Reading a minibinder's interface with thioredoxin

The binder covers a patch of bacterial thioredoxin made of the C-terminal helix, a neighbouring stretch of strand and nearby loops. Hydrophobic side chains run through this surface, with several glutamates around them, and the 89-residue minibinder lays its first helix across it. All structures and binding outcomes here are computed predictions, not experimental measurements.

Target sequence: MLDNGNFDQEILEKKNVALITFTADWCRPCLLQKPVIKNLAERYANRAVIESIDVDSHEELANRYGARTLPTTVLFAQGEIIETLAGYQSEEFLISYLDMILAEVAKAAQDS

Starting binder: HLSSGERRRLRRRLKRLKRKLFRARIRLKFLFIKMEFVVRAYLNNDDGDEDERRRLVEEYESLAEQAAEQKKKIERVRREIMEVMRELQ

Backbone model:
């Protein structure tokens, strides 16, 4: 589970492929995104870090990644932001994007 | 033959170029994924109005233009990488 204490280690230092969605309990569109994130976490277990972060209990992280509108999904790879996606994102689109990122990371590791 | 300082400088440049290539390739594939979803939205918009269909066409054309620019960037970066690797021989 990601928090302020381990985020940098898990995402930036270990360079995990990650999909992080910033949410809040008062955010009505986040209710639609929540089951998508849950399904992705199951699908990508052991291949990517997929988590939701509550902006009200993680203000520093929310400010760092510009989560001004909610939901906001940030994709990471190689210790960097790959993309920031505002608003609801369909499960199919996120699967396509995650599969592509995982493939490119694997290709880059072979070329090292 | 290169000095140790020259070799380190070239290796740092190569690392930067490889990261640039990685980002550009991801960006290009992201654009293709978006273009596919735009096409599907257009084809499935039987109940949509003319303005929405026009918007989707404009979005596709903008994405295609961006993809063409990314392809050019990828080729340039690949060429720079080959040059640096040749100098490191």
């Amino acid at each position: 589970m990601l928090d302020n204490g381990n985020f940098d280690q898990e995402i930036l230092e270990k360079k995990n492929v990650a999909l992080i969605t910033f949410t809040a309990d008062w955010c009505r569109p986040c209710l639609l995104q929540k089951p998508v994130i849950k399904n992705l976490a199951e699908r990508y277990a052991n291949r990517a870090v997929i988590e939701s972060i509550d902006v009200d209990s993680h203000e520093e992280l929310a400010n760092r990644y510009g989560a001004r509108t909610l939901p906001t999904t940030v994709l990471f790879a190689q210790g960097e932001i790959i993309e920031t996606l505002a608003g609801y994102q369909s499960e199919e689109f996120l699967i396509s994007y995650l599969d592509m990122i995982l493939a490119e990371v694997a290709k880059a590791a072979q070329d090292s | 033959h290169l000095s140790s300082g020259e070799r380190r400088r070239l290796r740092r440049r190569l690392k930067r170029l490889k990261r640039k290539l990685f980002r550009a390739r991801i960006r290009l594939k992201f654009l293709f994924i978006k273009m596919e979803f735009v096409v599907r939205a257009y084809l499935n918009n039987d109940d949509g109005d003319e303005d929405e269909r026009r918007r989707l066409v404009e979005e596709y054309e903008s994405l295609a233009e961006q993809a063409a620019e990314q392809k050019k960037k990828i080729e340039r970066v690949r060429r720079e990488i080959m040059e640096v690797m040749r100098e490191l021989q």

Each variant is built on the best design so far and compared with it. Mutations are always in the binder.

What happens when L28Y and F37H are made together? The binder's Leu28 has no lasting contact with the target, while its Phe37 rests against the target's Glu92 and Phe93. The pair is expected to reduce affinity and is dropped. Tyr28 also stays off the target, and His37 keeps Phe93 but loses Glu92. Elsewhere, the binder's Ile26 gains the target's Ile101, and its Phe30 loses Leu85. The smaller, more polar ring at 37 is the likelier cause, though the two mutations are not separated.

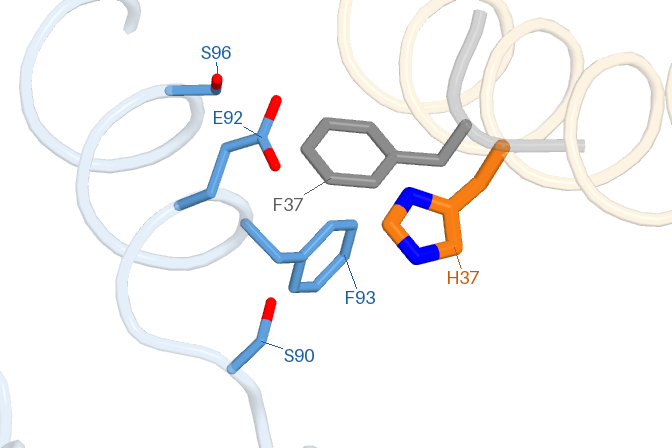
F37H is shown near the target's Ser90, Glu92, Phe93 and Ser96, with the old side chain gray, the new one orange and target residues blue. Dashes in these pictures mark polar contacts in a single prediction; the text follows the consensus of the predictions, so the two can differ.

How does the binder respond to R23M, where Arg23 forms a salt bridge with the target's Glu80? Predicted binding is about the same, so the starting design stays. Met23 gives up the bridge and leans on the target's Ile82. The new hydrophobic contact may offset the lost charge pair.

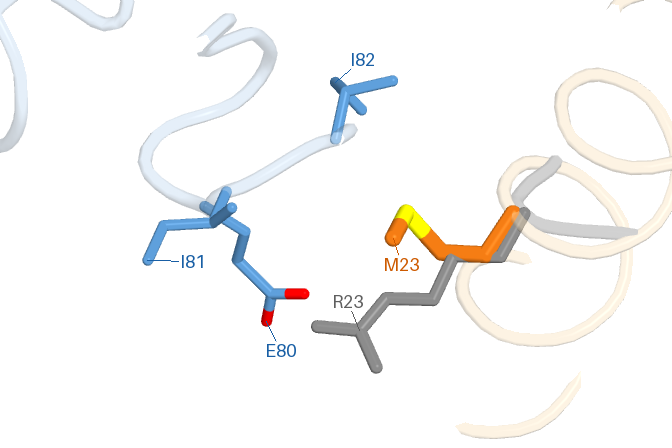
R23M is shown beside the target's Glu80, Ile81 and Ile82.

What do F22Y and R27N do? The binder's Phe22 sits against the target's Gln78, Glu104, Val105 and Ala108, whereas its Arg27 only grazes Glu83. This variant is expected to be a much weaker binder, and the calculation finds no reliable placement for it. With no new contacts to read, one can only suspect that the added hydroxyl fits badly in a snug site. R27N may contribute too.

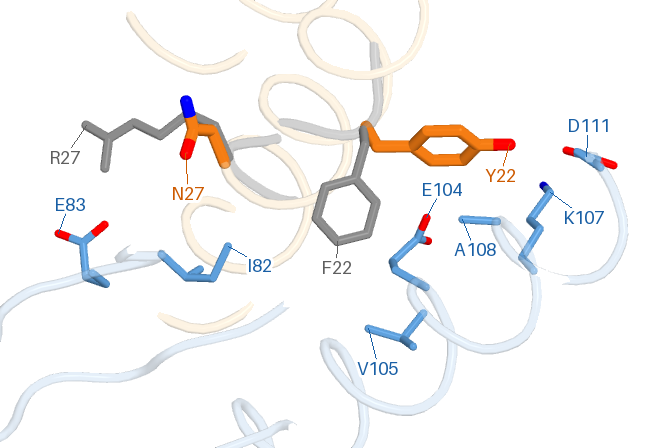
F22Y and R27N are laid onto the earlier design's pose, near the target's Ile82, Glu83, Glu104, Val105 and Ala108.

What about I26K with K29L? The binder's Ile26 contacts the target's Ile82, Met100 and Glu104, and its Lys29 lies along Met100 and Glu104, forming a salt bridge with the latter. The calculation strongly disfavors the pair and cannot settle on a bound arrangement. Placing a charge among the hydrophobic neighbours of position 26 is a plausible cause, although Lys29 changes at the same time.

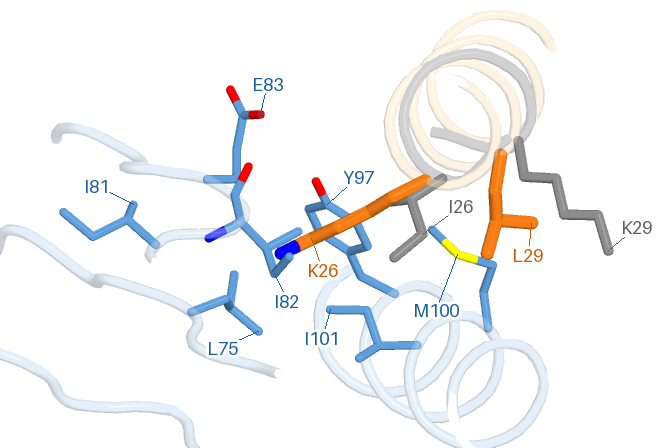
I26K and K29L are overlaid on the earlier pose, near the target's Ile82, Tyr97, Met100 and Ile101.

How does I26E fare alone, replacing that same isoleucine beside the target's Ile82, Met100 and Glu104? It is predicted to weaken binding greatly, again without a dependable model of the complex. Glutamate would have to shed water to sit here and could be repelled by Glu104. Taken with the lysine variant, this suggests that the site needs a nonpolar side chain.

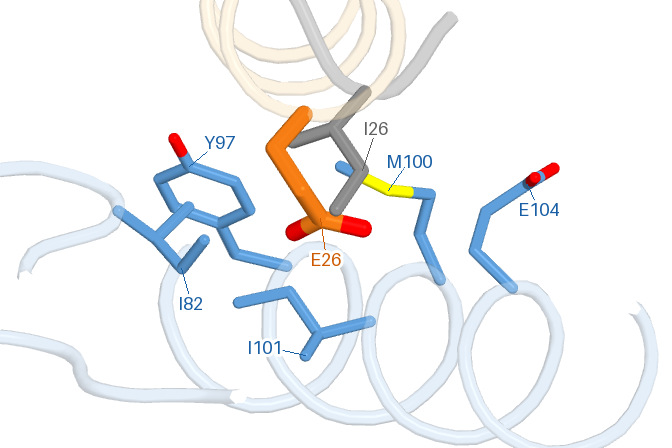
I26E is superimposed on the earlier pose, among the target's Ile82, Tyr97, Met100, Ile101 and Glu104.

What follows from K18Y and R25N? The binder's Lys18 just brushes the target's Asp111, and its Arg25 forms a salt bridge with Glu104 while lying near the similarly charged Lys107. Expected affinity hardly moves, and the pair is not kept. Tyr18 makes no steady contact, and Asn25 only skims Glu104. Losing an attraction and a repulsion together may roughly cancel.

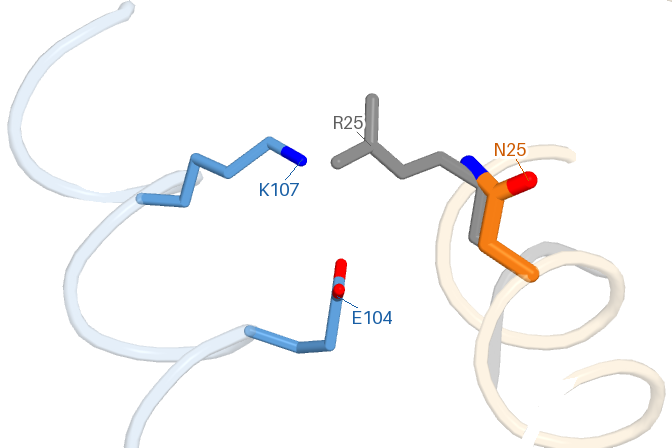
R25N is shown with the target's Glu104 and Lys107.

How do I26V and F30M work out? The binder's Ile26 touches the target's Ile82, Met100 and Glu104, and one turn along, its Phe30 meets Glu83, Leu85, Phe93 and Tyr97. The combination is expected to enhance affinity and becomes the best design so far. Val26 retains Met100 and Glu104, while Met30 contacts Ile82, Glu83, Tyr97 and Met100. The binder's Ile33 also gains Tyr97, and its Lys34 forms a salt bridge with Glu83. A smaller branched residue beside a flexible one may let the helix seat better, but neither mutation can be credited alone.

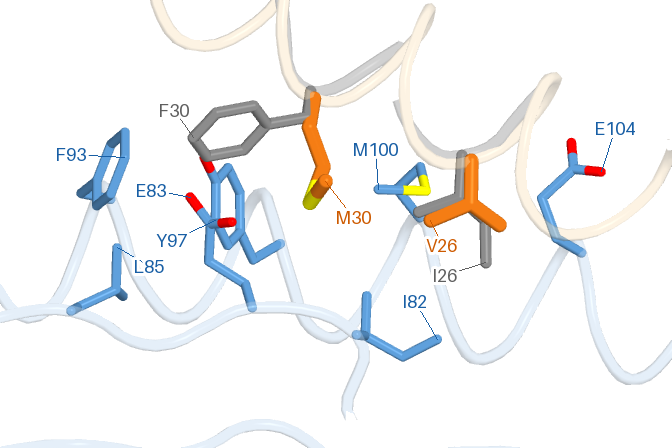
F30M and I26V are shown among the target's Ile82, Glu83, Leu85, Phe93, Tyr97, Met100 and Glu104.

What is the effect of K29G, given that Lys29 lies against the target's Met100 and forms a salt bridge with Glu104? The variant is a better predicted binder, and Gly29 is carried forward. Glycine itself scarcely reaches Met100, but the binder's Arg25 now rests against Glu104, and its Lys18 donates a hydrogen bond to the backbone of Asp111. Glycine usually costs a helix some stability, so the gain may come from room for a closer approach.

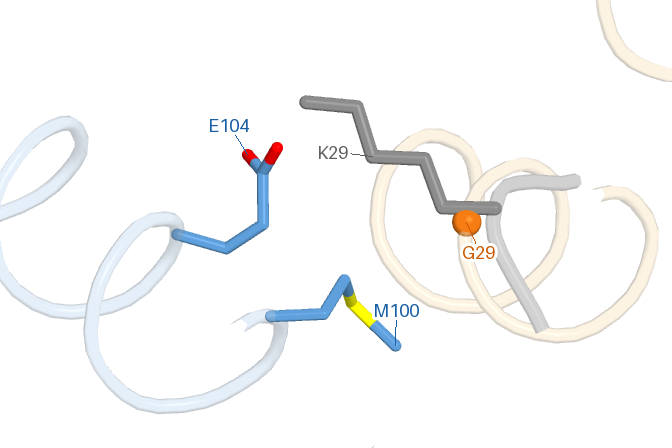
K29G is shown next to the target's Met100 and Glu104.

Where does F22I lead, with Phe22 now contacting the target's Gln78, Glu104 and Val105? It is expected to reduce affinity sharply, and no trustworthy binding position emerges. Isoleucine is hydrophobic too, so that property alone seems insufficient. Together with the tyrosine variant, the result suggests a site suited to the particular size and flat shape of phenylalanine.

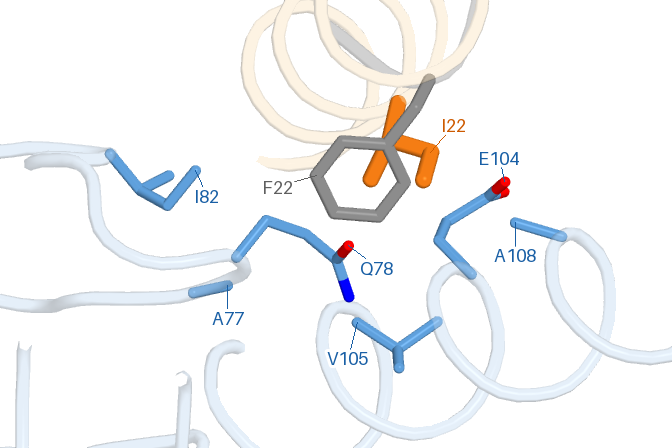
F22I is shown near the target's Ala77, Gln78, Ile82, Glu104, Val105 and Ala108.

How is F37N received, at the ring that covers the target's Glu92 and Phe93? This single mutation is heavily disfavored by the calculation. Like histidine earlier, Asn37 still touches Phe93 but loses Glu92. A large nonpolar ring probably covers this end of the patch better than either polar replacement.

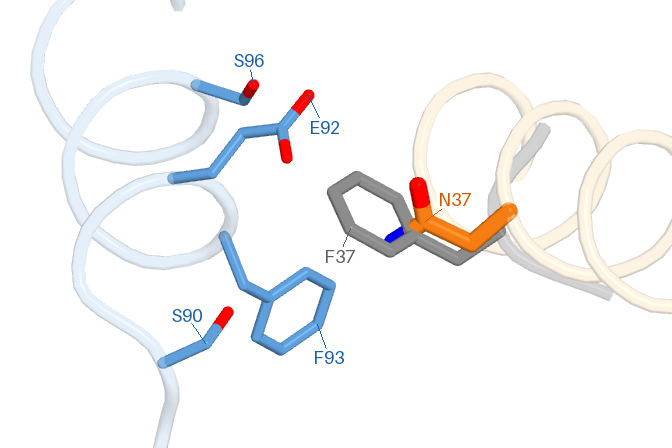
F37N is shown with the target's Ser90, Glu92, Phe93 and Ser96.

What does K18V do, now that Lys18 hydrogen-bonds to the target's Asp111 backbone? The result is a far poorer predicted binder. Val18 is short, has no side-chain donor and makes no lasting contact. Tyrosine was tolerated here alongside R25N, but that was before the hydrogen bond appeared, so the lysine may matter only in the present arrangement.

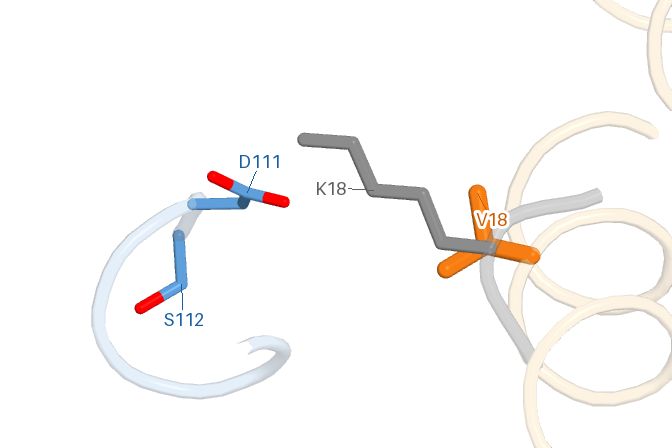
K18V is shown near the target's Asp111 and Ser112.

What comes of R25Y with G29W? The binder's Arg25 rests on and pairs with the target's Glu104, close to Lys107, while its Gly29 hardly touches Met100. The pair is predicted to weaken binding considerably. Tyr25 only grazes Glu104, whereas Trp29 lies against Met100 and Glu104 and hydrogen-bonds to the latter. Those new contacts do not explain the decline. Bulk at 29 may hold the helix away, which would fit the glycine result, though the lost arginine could also matter.

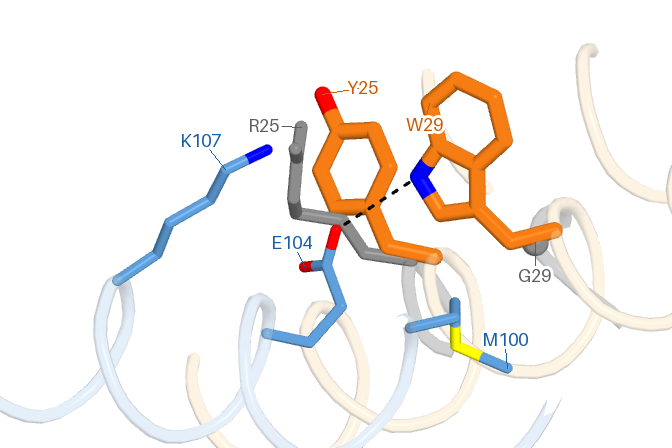
R25Y and G29W are shown with the target's Met100, Glu104 and Lys107.

What happens with F22S and I33V? The binder's Phe22 contacts the target's Gln78, Glu104 and Val105, and its Ile33 nestles among Phe93, Ser96, Tyr97 and Met100. Expected affinity falls steeply, and the complex cannot be modelled with confidence. Serine probably leaves the ring's site unfilled, in keeping with the other variants at 22. The effect of valine at 33 remains unknown.

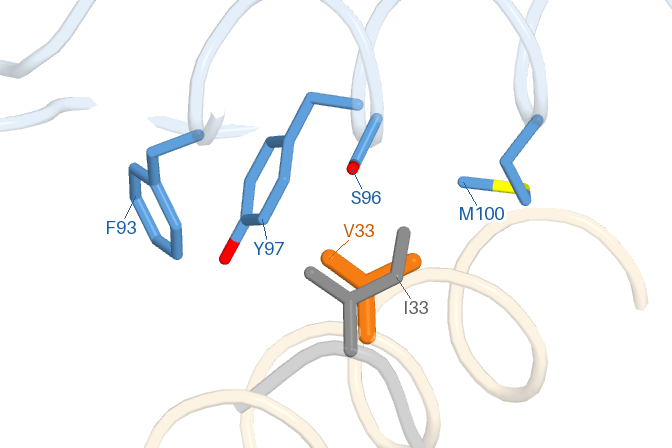
I33V is shown among the target's Phe93, Ser96, Tyr97 and Met100.

How much changes with R40I, where Arg40 forms a salt bridge with the target's Glu92? The calculation has no real preference, and the arginine stays. Ile40 makes no steady contact. The bridge lies at the rim of the interface, where competition from water may leave it worth little.

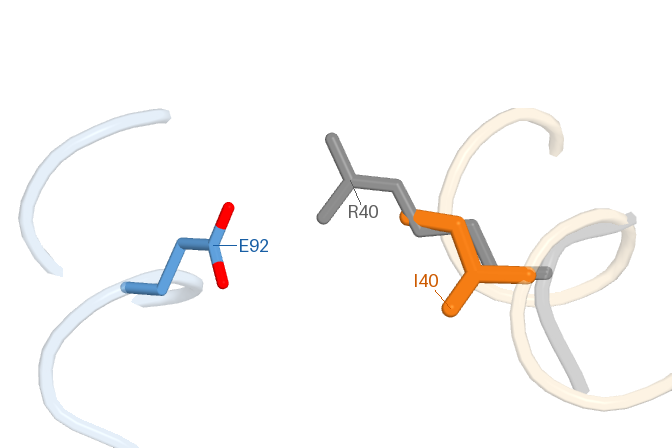
R40I is shown with the target's Glu92.

What of E58A, in the binder's second helix, where Glu58 has no regular contact with the target? Predicted binding is essentially unchanged, and the mutation is not adopted. Ala58 is also away from the interface, and alanine generally sits comfortably in a helix.

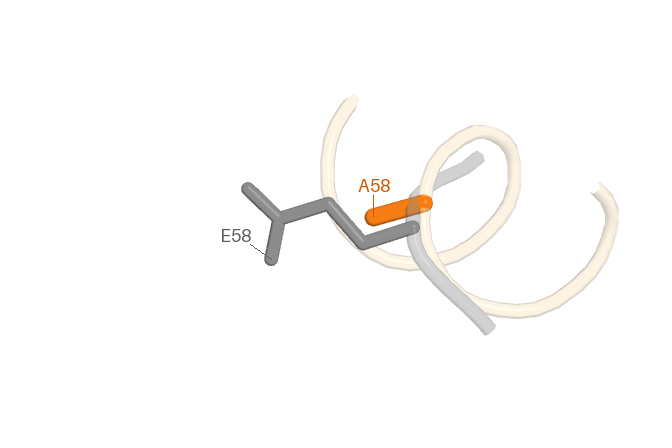
E58A is shown with no target residue close enough to draw.

How do R23F and K34R perform together? The binder's Arg23 pairs with the target's Glu80, and its Lys34 pairs with Glu83 while touching Phe93. This variant is expected to be a stronger binder, and both mutations are kept. Phe23 spreads over Gln78, Glu80 and Ile82, and Arg34 retains Phe93 without the salt bridge. The binder's Arg19 also gains a hydrogen bond to the Gln78 backbone. The ring covers more of the target than methionine did, which may explain the gain, but K34R could share in it.

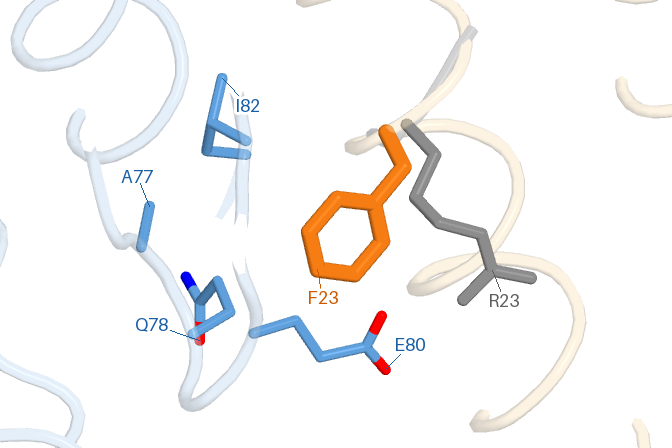
R23F is shown beside the target's Ala77, Gln78, Glu80 and Ile82.

The best design overall carries R23F, I26V, K29G, F30M and K34R. It is predicted to bind far more strongly than the starting design, and its interface is modelled with confidence.

Final binder: HLSSGERRRLRRRLKRLKRKLFFARVRLGMLFIRMEFVVRAYLNNDDGDEDERRRLVEEYESLAEQAAEQKKKIERVRREIMEVMRELQ

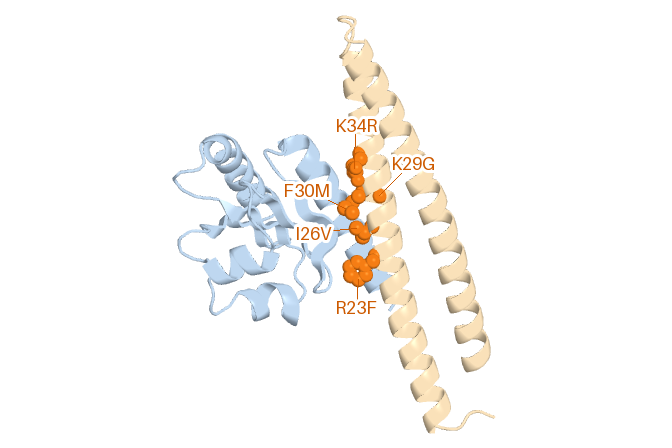
The whole final complex is shown with the target pale blue, the binder pale orange and the side chains that differ from the start as orange spheres.

Against this target, the predictions favor a helix with a continuous nonpolar face. Binder position 22 is best as phenylalanine, by the target's Gln78 and Val105, and so is position 37, over Glu92 and Phe93. Between them, Val26, Met30 and Ile33 cover the target's Ile82, Tyr97 and Met100, with Phe23 extending the contact along the strand and glycine leaving room at 29. At the edges, the favored design keeps Lys18 reaching the target's Asp111 backbone and Arg19 pairing with Glu80, while the salt bridges from binder positions 23, 29 and 40 appear dispensable. The calculations argue against a charge at 26, a smaller polar residue at 37, valine at 18, any of the tested replacements at 22 and, less certainly, bulk at 29.